Researcher: The target is the Rieske (2Fe-2S) region from Rhodospirillum rubrum: MAAARSVQALCALADLGDPGARGLRVSDGDGLPLRLVVVRRGQGVFGYVNSCPHNHIPLDFRPDDFFDLDHRYIQCATHGALFLIDSGLCVEGPCKGDRLRPIALSVRDGIVFGEIP

The starting antibody Fv, numbered sequentially along each chain, is: VH: DVQLQESGPSLVKPSQTLSLTCSVTGDSITSDYWSWIRKFPGNRLEYMGYVNYDGSTFYNPSLKSRISITRDTSKNQYYLDLNSVTTEDTATYYCANSSLAYWGQGTLVTVSA VL: DIVLTQSPATLSVTPGNSVSLSCRASQSISDVLHWYQQKSHESPRLLIKYAITRLSGIPSRFSGSGSGTDFTLSINSVETEDFGMYFCQQGLTKLDTFGGGTKLEIK

The two are predicted to dock like this:
Amino acid sequence: MAAARSVQALCALADLGDPGARGLRVSDGDGLPLRLVVVRRGQGVFGYVNSCPHNHIPLDFRPDDFFDLDHRYIQCATHGALFLIDSGLCVEGPCKGDRLRPIALSVRDGIVFGEIP
Amino acid sequence: DVQLQESGPSLVKPSQTLSLTCSVTGDSITSDYWSWIRKFPGNRLEYMGYVNYDGSTFYNPSLKSRISITRDTSKNQYYLDLNSVTTEDTATYYCANSSLAYWGQGTLVTVSA
Amino acid sequence: DIVLTQSPATLSVTPGNSVSLSCRASQSISDVLHWYQQKSHESPRLLIKYAITRLSGIPSRFSGSGSGTDFTLSINSVETEDFGMYFCQQGLTKLDTFGGGTKLEIK
Repeated sequence: MAAARSVQALCALADLGDPGARGLRVSDGDGLPLRLVVVRRGQGVFGYVNSCPHNHIPLDFRPDDFFDLDHRYIQCATHGALFLIDSGLCVEGPCKGDRLRPIALSVRDGIVFGEIP
Repeated sequence: DVQLQESGPSLVKPSQTLSLTCSVTGDSITSDYWSWIRKFPGNRLEYMGYVNYDGSTFYNPSLKSRISITRDTSKNQYYLDLNSVTTEDTATYYCANSSLAYWGQGTLVTVSA
Repeated sequence: DIVLTQSPATLSVTPGNSVSLSCRASQSISDVLHWYQQKSHESPRLLIKYAITRLSGIPSRFSGSGSGTDFTLSINSVETEDFGMYFCQQGLTKLDTFGGGTKLEIK
């Protein structure tokens, strides 16, 4: 039996700032824990697995602290790697050229949903 | 503050290997990646490549058969070797940190018979 | 390779006047564009990172703007110490590339 894709409610859109980010923990299709980050900027919402490509640990040392000082990039707290919000591409730091793993998001009735693998 | 200093010969003959050292103080070279850049006569800048914290490298494809960037973490130094040089490799060579915010003073290397 | 085209190649200005220097990328680089000043016999000095962010110690007369493919460095009320070469650099890809430079010189 193939594992079912699941679409899970993640958070209310209103609970995100603009720009805003929130870390979440969900269960994947095998029941294993998966850490996510949901980022809002303007009309866009973007989802990623909360794991830095450099060292495979969560991006946020302080909970929900995912941005650089100017709130223009996703920032890994460990070595300060910077990622483009809309693609997850690393543009500064040891993992330059790598990407955050994307999670497809949709917004319905003010709720952000994610396609959890 | 991070400081970088290039050293090496100022004159190299064609077909030889150009070898330079960058000495880094104020930070460990194991914390990030470290770059070589050169500036030709006529003010054209060219990114040559880097060595990363784990010793992995990236080289400009235009140089890939001739360039080697290595390091010695015990000396906090990294190195540029450019093989089979020609007069067109005459340039000022700089070492720099990953953000290109800190540069060495630069060293002019002339390739001439 | 991402090509950066700087214009003009030379810009003559009387001190006290304002100037704008152009950098155009061959493809979108988001805002991952940096500006450098280089005076004779000196190393490049980073002025502006990520299109708009002025580094500490850089005078407020320097400002950057743009995103995507078209970027501008503005210098309000040019001072005599501002003359020299100006380069843009993109950092979107592993292979950093530089523009050909603009020489800012006294008129």

Modeller: Every structure and outcome here reflects a prediction model's view of the interface, with nothing measured in a lab.

Researcher: Is leucine in place of both light-chain Asp31 and Tyr50 likely to strengthen binding?

Modeller: No, it probably weakens it greatly. In the starting design, our template, Asp31 forms a salt bridge with target Arg72 and a hydrogen bond to Tyr73. Tyr50 hydrogen-bonds to target Glu92 and the Arg72 backbone while resting against Tyr73, Leu82 and Val91. Leucine side chains cannot make polar bonds, which may be why no reliable binding arrangement emerges.

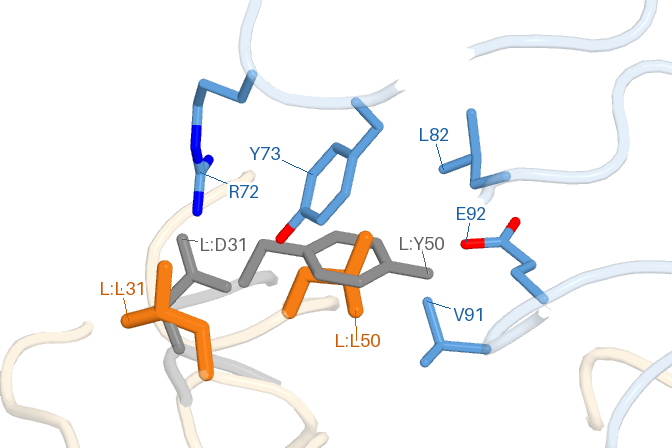
Leucine in place of light-chain Asp31 and Tyr50 near target Arg72, Tyr73 and Glu92, with old side chains gray, new ones orange and target residues blue. In every panel, a dashed line is a polar contact in that particular model; the text follows the consensus of the predictions, so the two can differ.

Researcher: Can the design with glutamate in place of light-chain Asp31 out-bind the template?

Modeller: No, it is predicted to fall short. The salt bridge to target Arg72 survives, but the hydrogen bond and packing with Tyr73 go. The longer side chain seems to fit less well in this design.

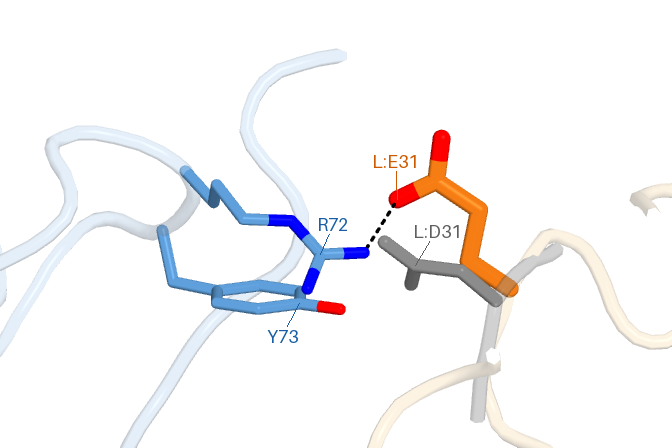
Glutamate in place of light-chain Asp31, with target Arg72 and Tyr73.

Researcher: Do asparagine in place of heavy-chain Tyr33 and phenylalanine in place of light-chain Leu92 push affinity up or down?

Modeller: Sharply down, by prediction. Tyr33 lies against target Gly93, and Leu92 against target Leu89. Losing a ring at one site or crowding the other could matter, but the new complex is too uncertain to tell.

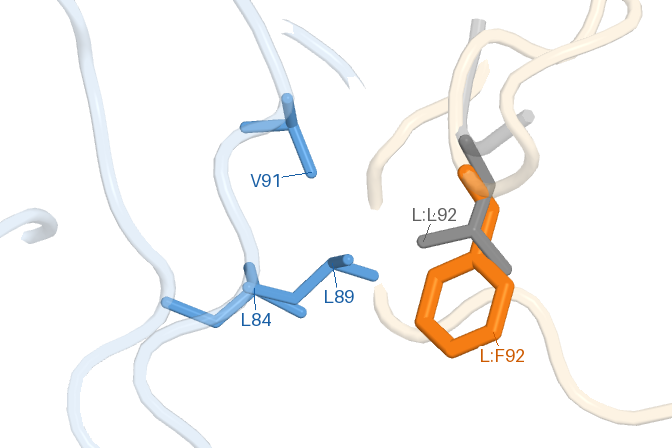
Phenylalanine in place of light-chain Leu92, with target Leu84, Leu89 and Val91.

Researcher: Is binding gained or reduced with asparagine in place of heavy-chain Tyr53 and threonine in place of light-chain Lys94?

Modeller: Reduced, in the model. Asn53 trades the ring's packing on target His54 and Pro94 for a hydrogen bond to His54. Thr94 only grazes target Lys96 and Gly97, whereas lysine sat against Gly97. Either shorter side chain may cover too little surface.

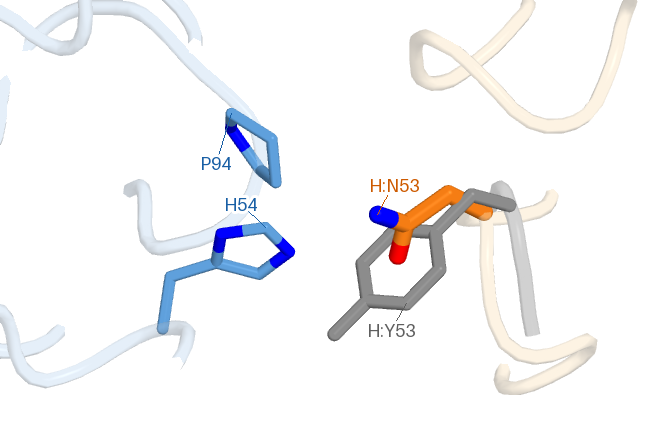
Asparagine in place of heavy-chain Tyr53, with target His54 and Pro94.

Researcher: Are tryptophan in place of heavy-chain Tyr33 and valine in place of light-chain Leu92 likely to help?

Modeller: No, binding is probably far weaker. The model cannot place this antibody with confidence. Tryptophan may be too bulky against target Gly93, or valine too short to reach target Leu89.

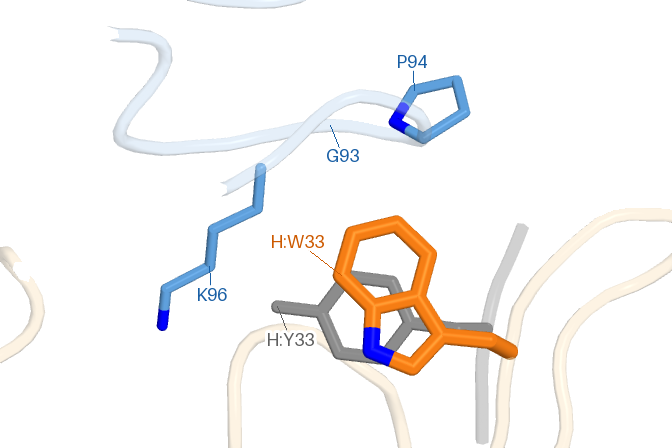
Tryptophan in place of heavy-chain Tyr33, with target Gly93, Pro94 and Lys96.

Researcher: Can tryptophan in place of light-chain Tyr50, with arginine in place of light-chain Thr53, beat the template?

Modeller: No, predicted binding falls far short, and the complex is poorly defined. Tryptophan lacks tyrosine's hydroxyl, a likely partner for target Glu92. Thr53 hydrogen-bonds to target Arg72, which another arginine could repel.

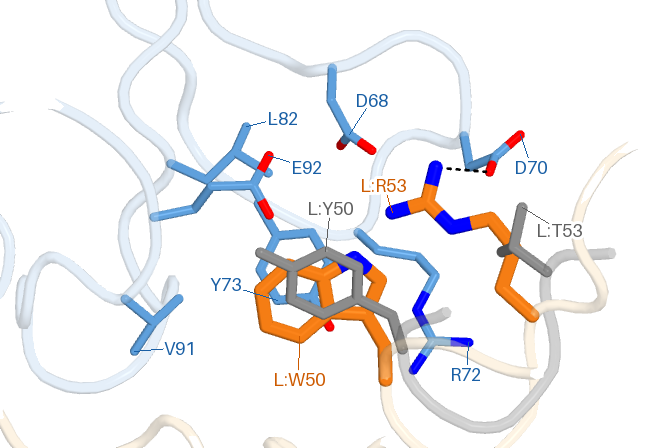
Tryptophan in place of light-chain Tyr50 and arginine in place of Thr53, with target Arg72, Tyr73 and Glu92.

Researcher: What is your view of tyrosine in place of light-chain Gly91: affinity up or down?

Modeller: Steeply down, the model suggests. Gly91 hydrogen-bonds through its backbone to target Lys96, and with tyrosine no dependable complex appears. That close approach may leave no room for a ring.

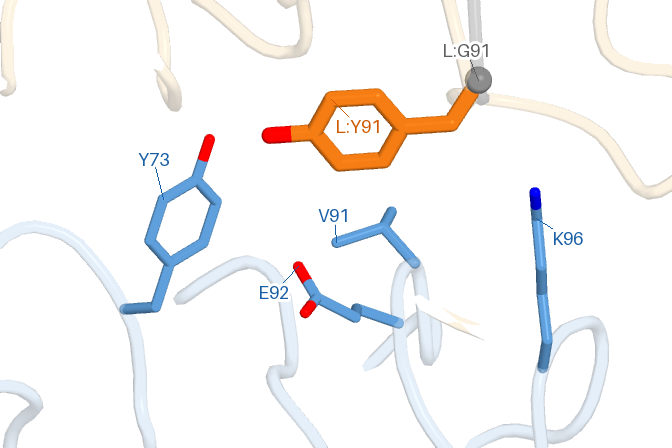
Tyrosine in place of light-chain Gly91, with target Val91, Glu92 and Lys96.

Researcher: Is binding gained or reduced with threonine in place of heavy-chain Asp32 and arginine in place of light-chain Lys94?

Modeller: Gained, by prediction, so this design becomes the template. Asp32 only brushed target Gly93 and Pro94, while Thr32 packs against Pro94. Arg94 keeps the contact with target Gly97 and adds a hydrogen bond to the Lys96 backbone and a salt bridge with Asp98. Arginine's broad charged tip plausibly suits this loop, though either mutation could be responsible.

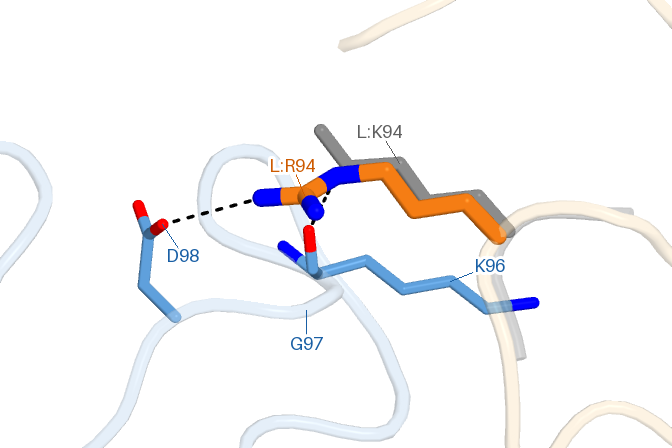
Arginine in place of light-chain Lys94, with target Lys96, Gly97 and Asp98.

Researcher: Are phenylalanine in place of heavy-chain Tyr53 and isoleucine in place of light-chain Thr53 likely to strengthen binding?

Modeller: No, they probably weaken it greatly. Phenylalanine still covers target His54 and Pro94, but isoleucine loses the hydrogen bond to target Arg72 and merely skims Asp70. Light-chain Tyr50 gains some packing on target Glu92. The lost bond is the likelier cause, though neither mutation appears alone.

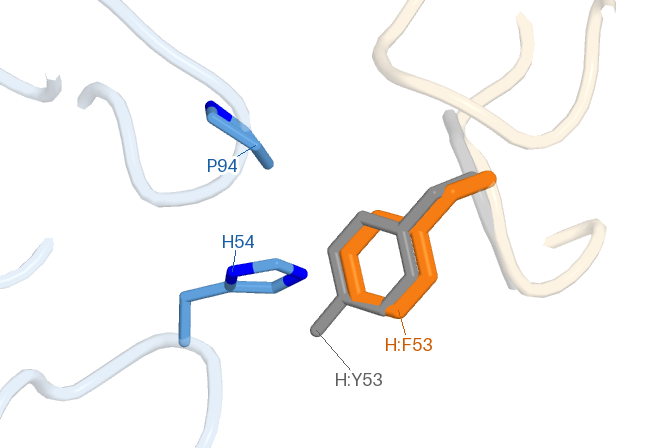
Phenylalanine in place of heavy-chain Tyr53, with target His54 and Pro94.

Researcher: Can the design with phenylalanine in place of heavy-chain Tyr33 out-bind the template?

Modeller: Yes, in the model it can, and it becomes the new template. Both rings lie against target Gly93 and Lys96, so the contacts do not explain the gain. The hydroxyl appears dispensable here.

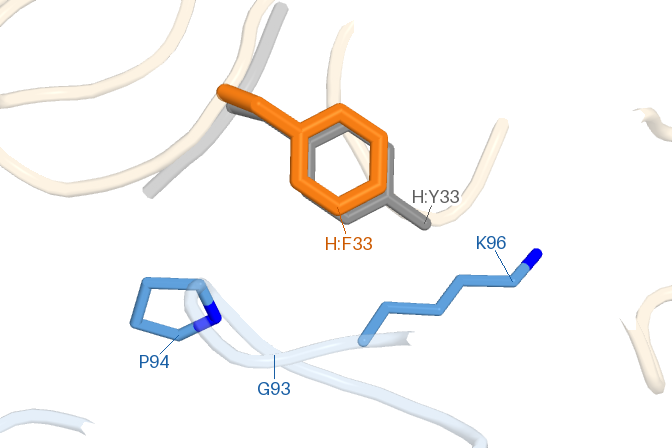
Phenylalanine in place of heavy-chain Tyr33, with target Gly93, Pro94 and Lys96.

Researcher: Which way do asparagine in place of light-chain Asp31 and arginine in place of light-chain Tyr50 push affinity?

Modeller: Down, as computed. Asn31 keeps the hydrogen bond to target Tyr73 but has no charge to pair with Arg72. Arg50 retains tyrosine's contacts with target Arg72, Tyr73 and Leu82, and turns the Glu92 hydrogen bond into a salt bridge. That apparently fails to offset losing the other salt bridge or the ring.

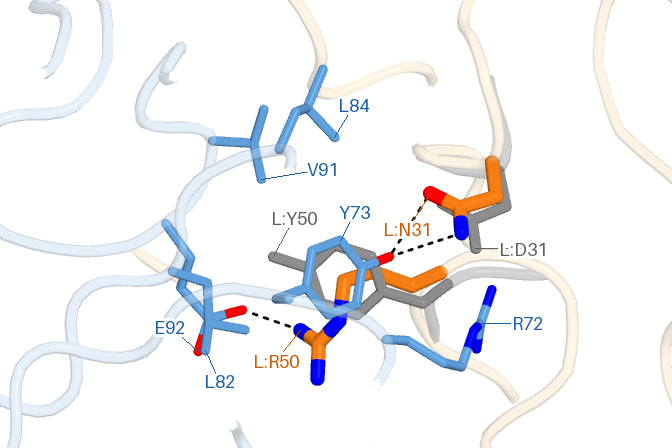
Asparagine in place of light-chain Asp31 and arginine in place of Tyr50, with target Arg72, Tyr73 and Glu92.

Researcher: On the current template, is binding gained or reduced with glutamate in place of light-chain Asp31?

Modeller: Neither; predicted binding is about unchanged, so aspartate stays. This time glutamate holds both the salt bridge to target Arg72 and the hydrogen bond to Tyr73. Keeping that second bond may explain why it fares better than before.

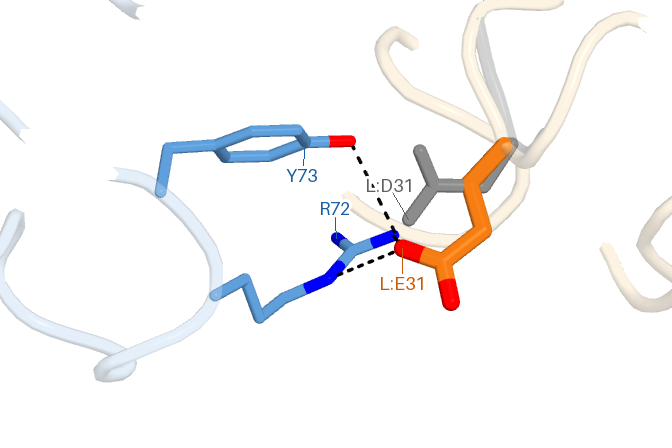
Glutamate in place of light-chain Asp31, with target Arg72 and Tyr73.

Researcher: Is phenylalanine in place of heavy-chain Asn52 likely to strengthen binding?

Modeller: No, a large loss is expected. Asn52 hydrogen-bonds to the backbone of target Pro94. Phenylalanine's ring cannot supply that bond, and the model finds no convincing fit.

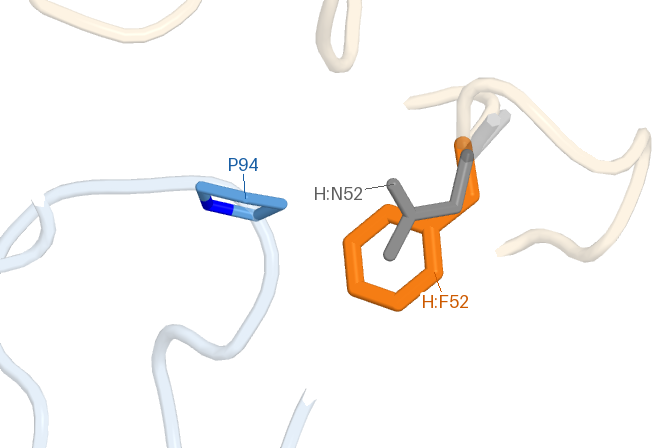
Phenylalanine in place of heavy-chain Asn52, with target Pro94.

Researcher: Can tryptophan in place of heavy-chain Asn52 outdo the template?

Modeller: No, it is predicted to fall far short, again without a trustworthy complex. Tryptophan can donate a hydrogen bond, so its result suggests that size and geometry also matter beside target Pro94.

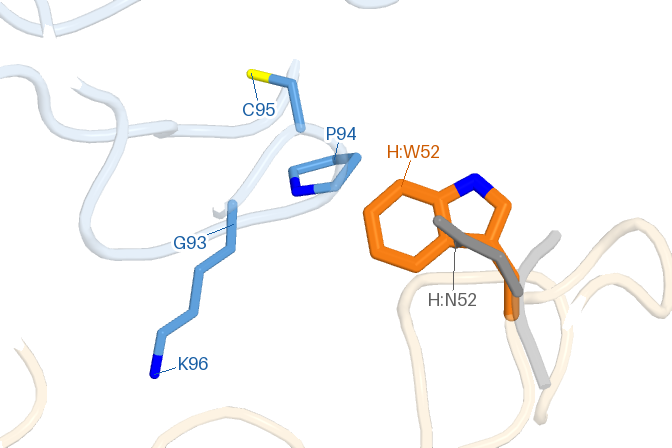
Tryptophan in place of heavy-chain Asn52, with target Gly93, Pro94, Cys95 and Lys96.

Researcher: Would you say valine in place of light-chain Asp31 moves affinity up or down?

Modeller: Far down, in the prediction. Valine leans on target Tyr73 but gives up both the hydrogen bond to it and the Arg72 salt bridge. Nonpolar contact seems a poor substitute.

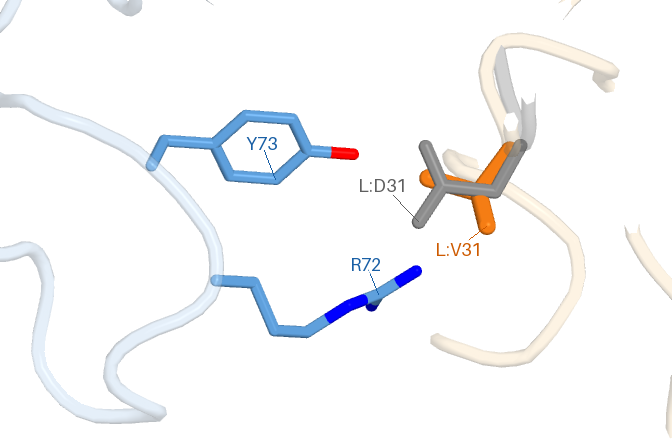
Valine in place of light-chain Asp31, with target Arg72 and Tyr73.

Researcher: Is binding gained or reduced with glutamate in place of light-chain Asp31 and valine in place of light-chain Leu92?

Modeller: Reduced, as modelled. Glu31 pairs with target Arg72 but misses Tyr73. Val92 scarcely reaches target Leu89 and Val91, whereas leucine packed against Leu89. Glutamate alone is neutral on this template, which points to valine or its combination with glutamate.

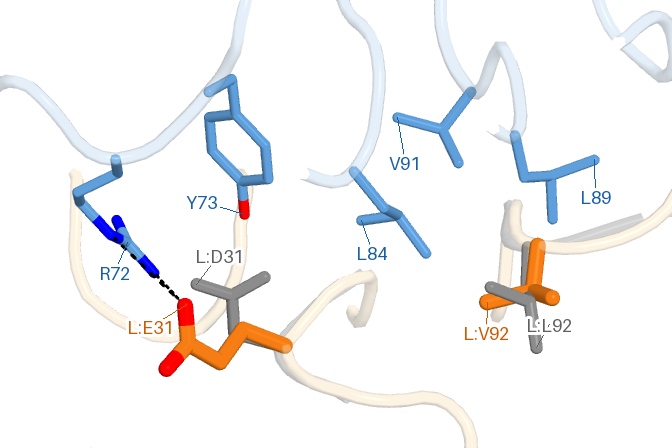
Glutamate in place of light-chain Asp31 and valine in place of Leu92, with target Arg72, Tyr73 and Leu89.

Researcher: Are threonine in place of light-chain Asp31 and isoleucine in place of light-chain Thr93 likely to improve binding?

Modeller: No, it probably becomes much weaker. Thr31 hydrogen-bonds to target Tyr73 but loses the Arg72 salt bridge. Ile93 makes no lasting contact, whereas Thr93 had a backbone hydrogen bond to target Lys96. Both losses could contribute.

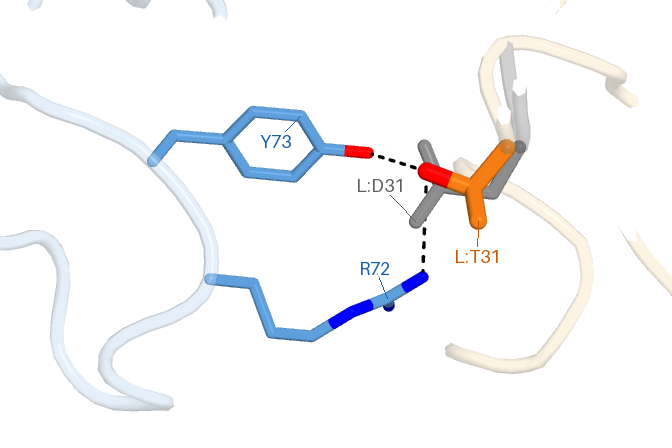
Threonine in place of light-chain Asp31, with target Arg72 and Tyr73.

Researcher: Which design is best overall?

Modeller: The one with threonine in place of heavy-chain Asp32, phenylalanine in place of heavy-chain Tyr33 and arginine in place of light-chain Lys94. It is predicted to bind far better than the start, with moderate confidence in its interface.

Its sequence is: VH: DVQLQESGPSLVKPSQTLSLTCSVTGDSITSTFWSWIRKFPGNRLEYMGYVNYDGSTFYNPSLKSRISITRDTSKNQYYLDLNSVTTEDTATYYCANSSLAYWGQGTLVTVSA VL: DIVLTQSPATLSVTPGNSVSLSCRASQSISDVLHWYQQKSHESPRLLIKYAITRLSGIPSRFSGSGSGTDFTLSINSVETEDFGMYFCQQGLTRLDTFGGGTKLEIK

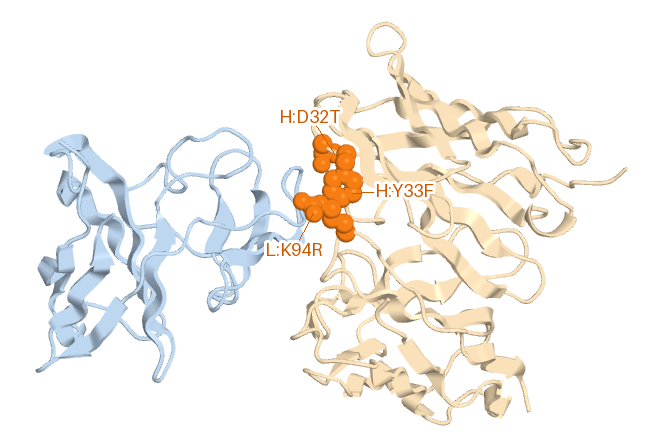
The whole final complex, target pale blue and binder pale orange, with side chains that differ from the start as orange spheres.

Researcher: What does this target want from a binder?

Modeller: Around target Arg72, Tyr73 and Glu92, the predictions favor light-chain polar partners: an acid at 31, most reliably aspartate, plus Tyr50 and Thr53. Along target Lys96 to Asp98, they favor light-chain Gly91 and Thr93 for backbone bonds and Arg94 for its charge, while light-chain Asp96, never varied, pairs with Lys96. Light-chain Leu92 supplies nonpolar contact with target Leu89.

Against target Gly93 and Pro94, they favor heavy-chain Thr32, Phe33 and Tyr53 for packing, with compact, polar Asn52 bonding to the backbone. They disfavor removing the charge at light-chain 31 or putting large rings at light-chain 91 or heavy-chain 52. Preferences drawn only from paired mutations are less certain.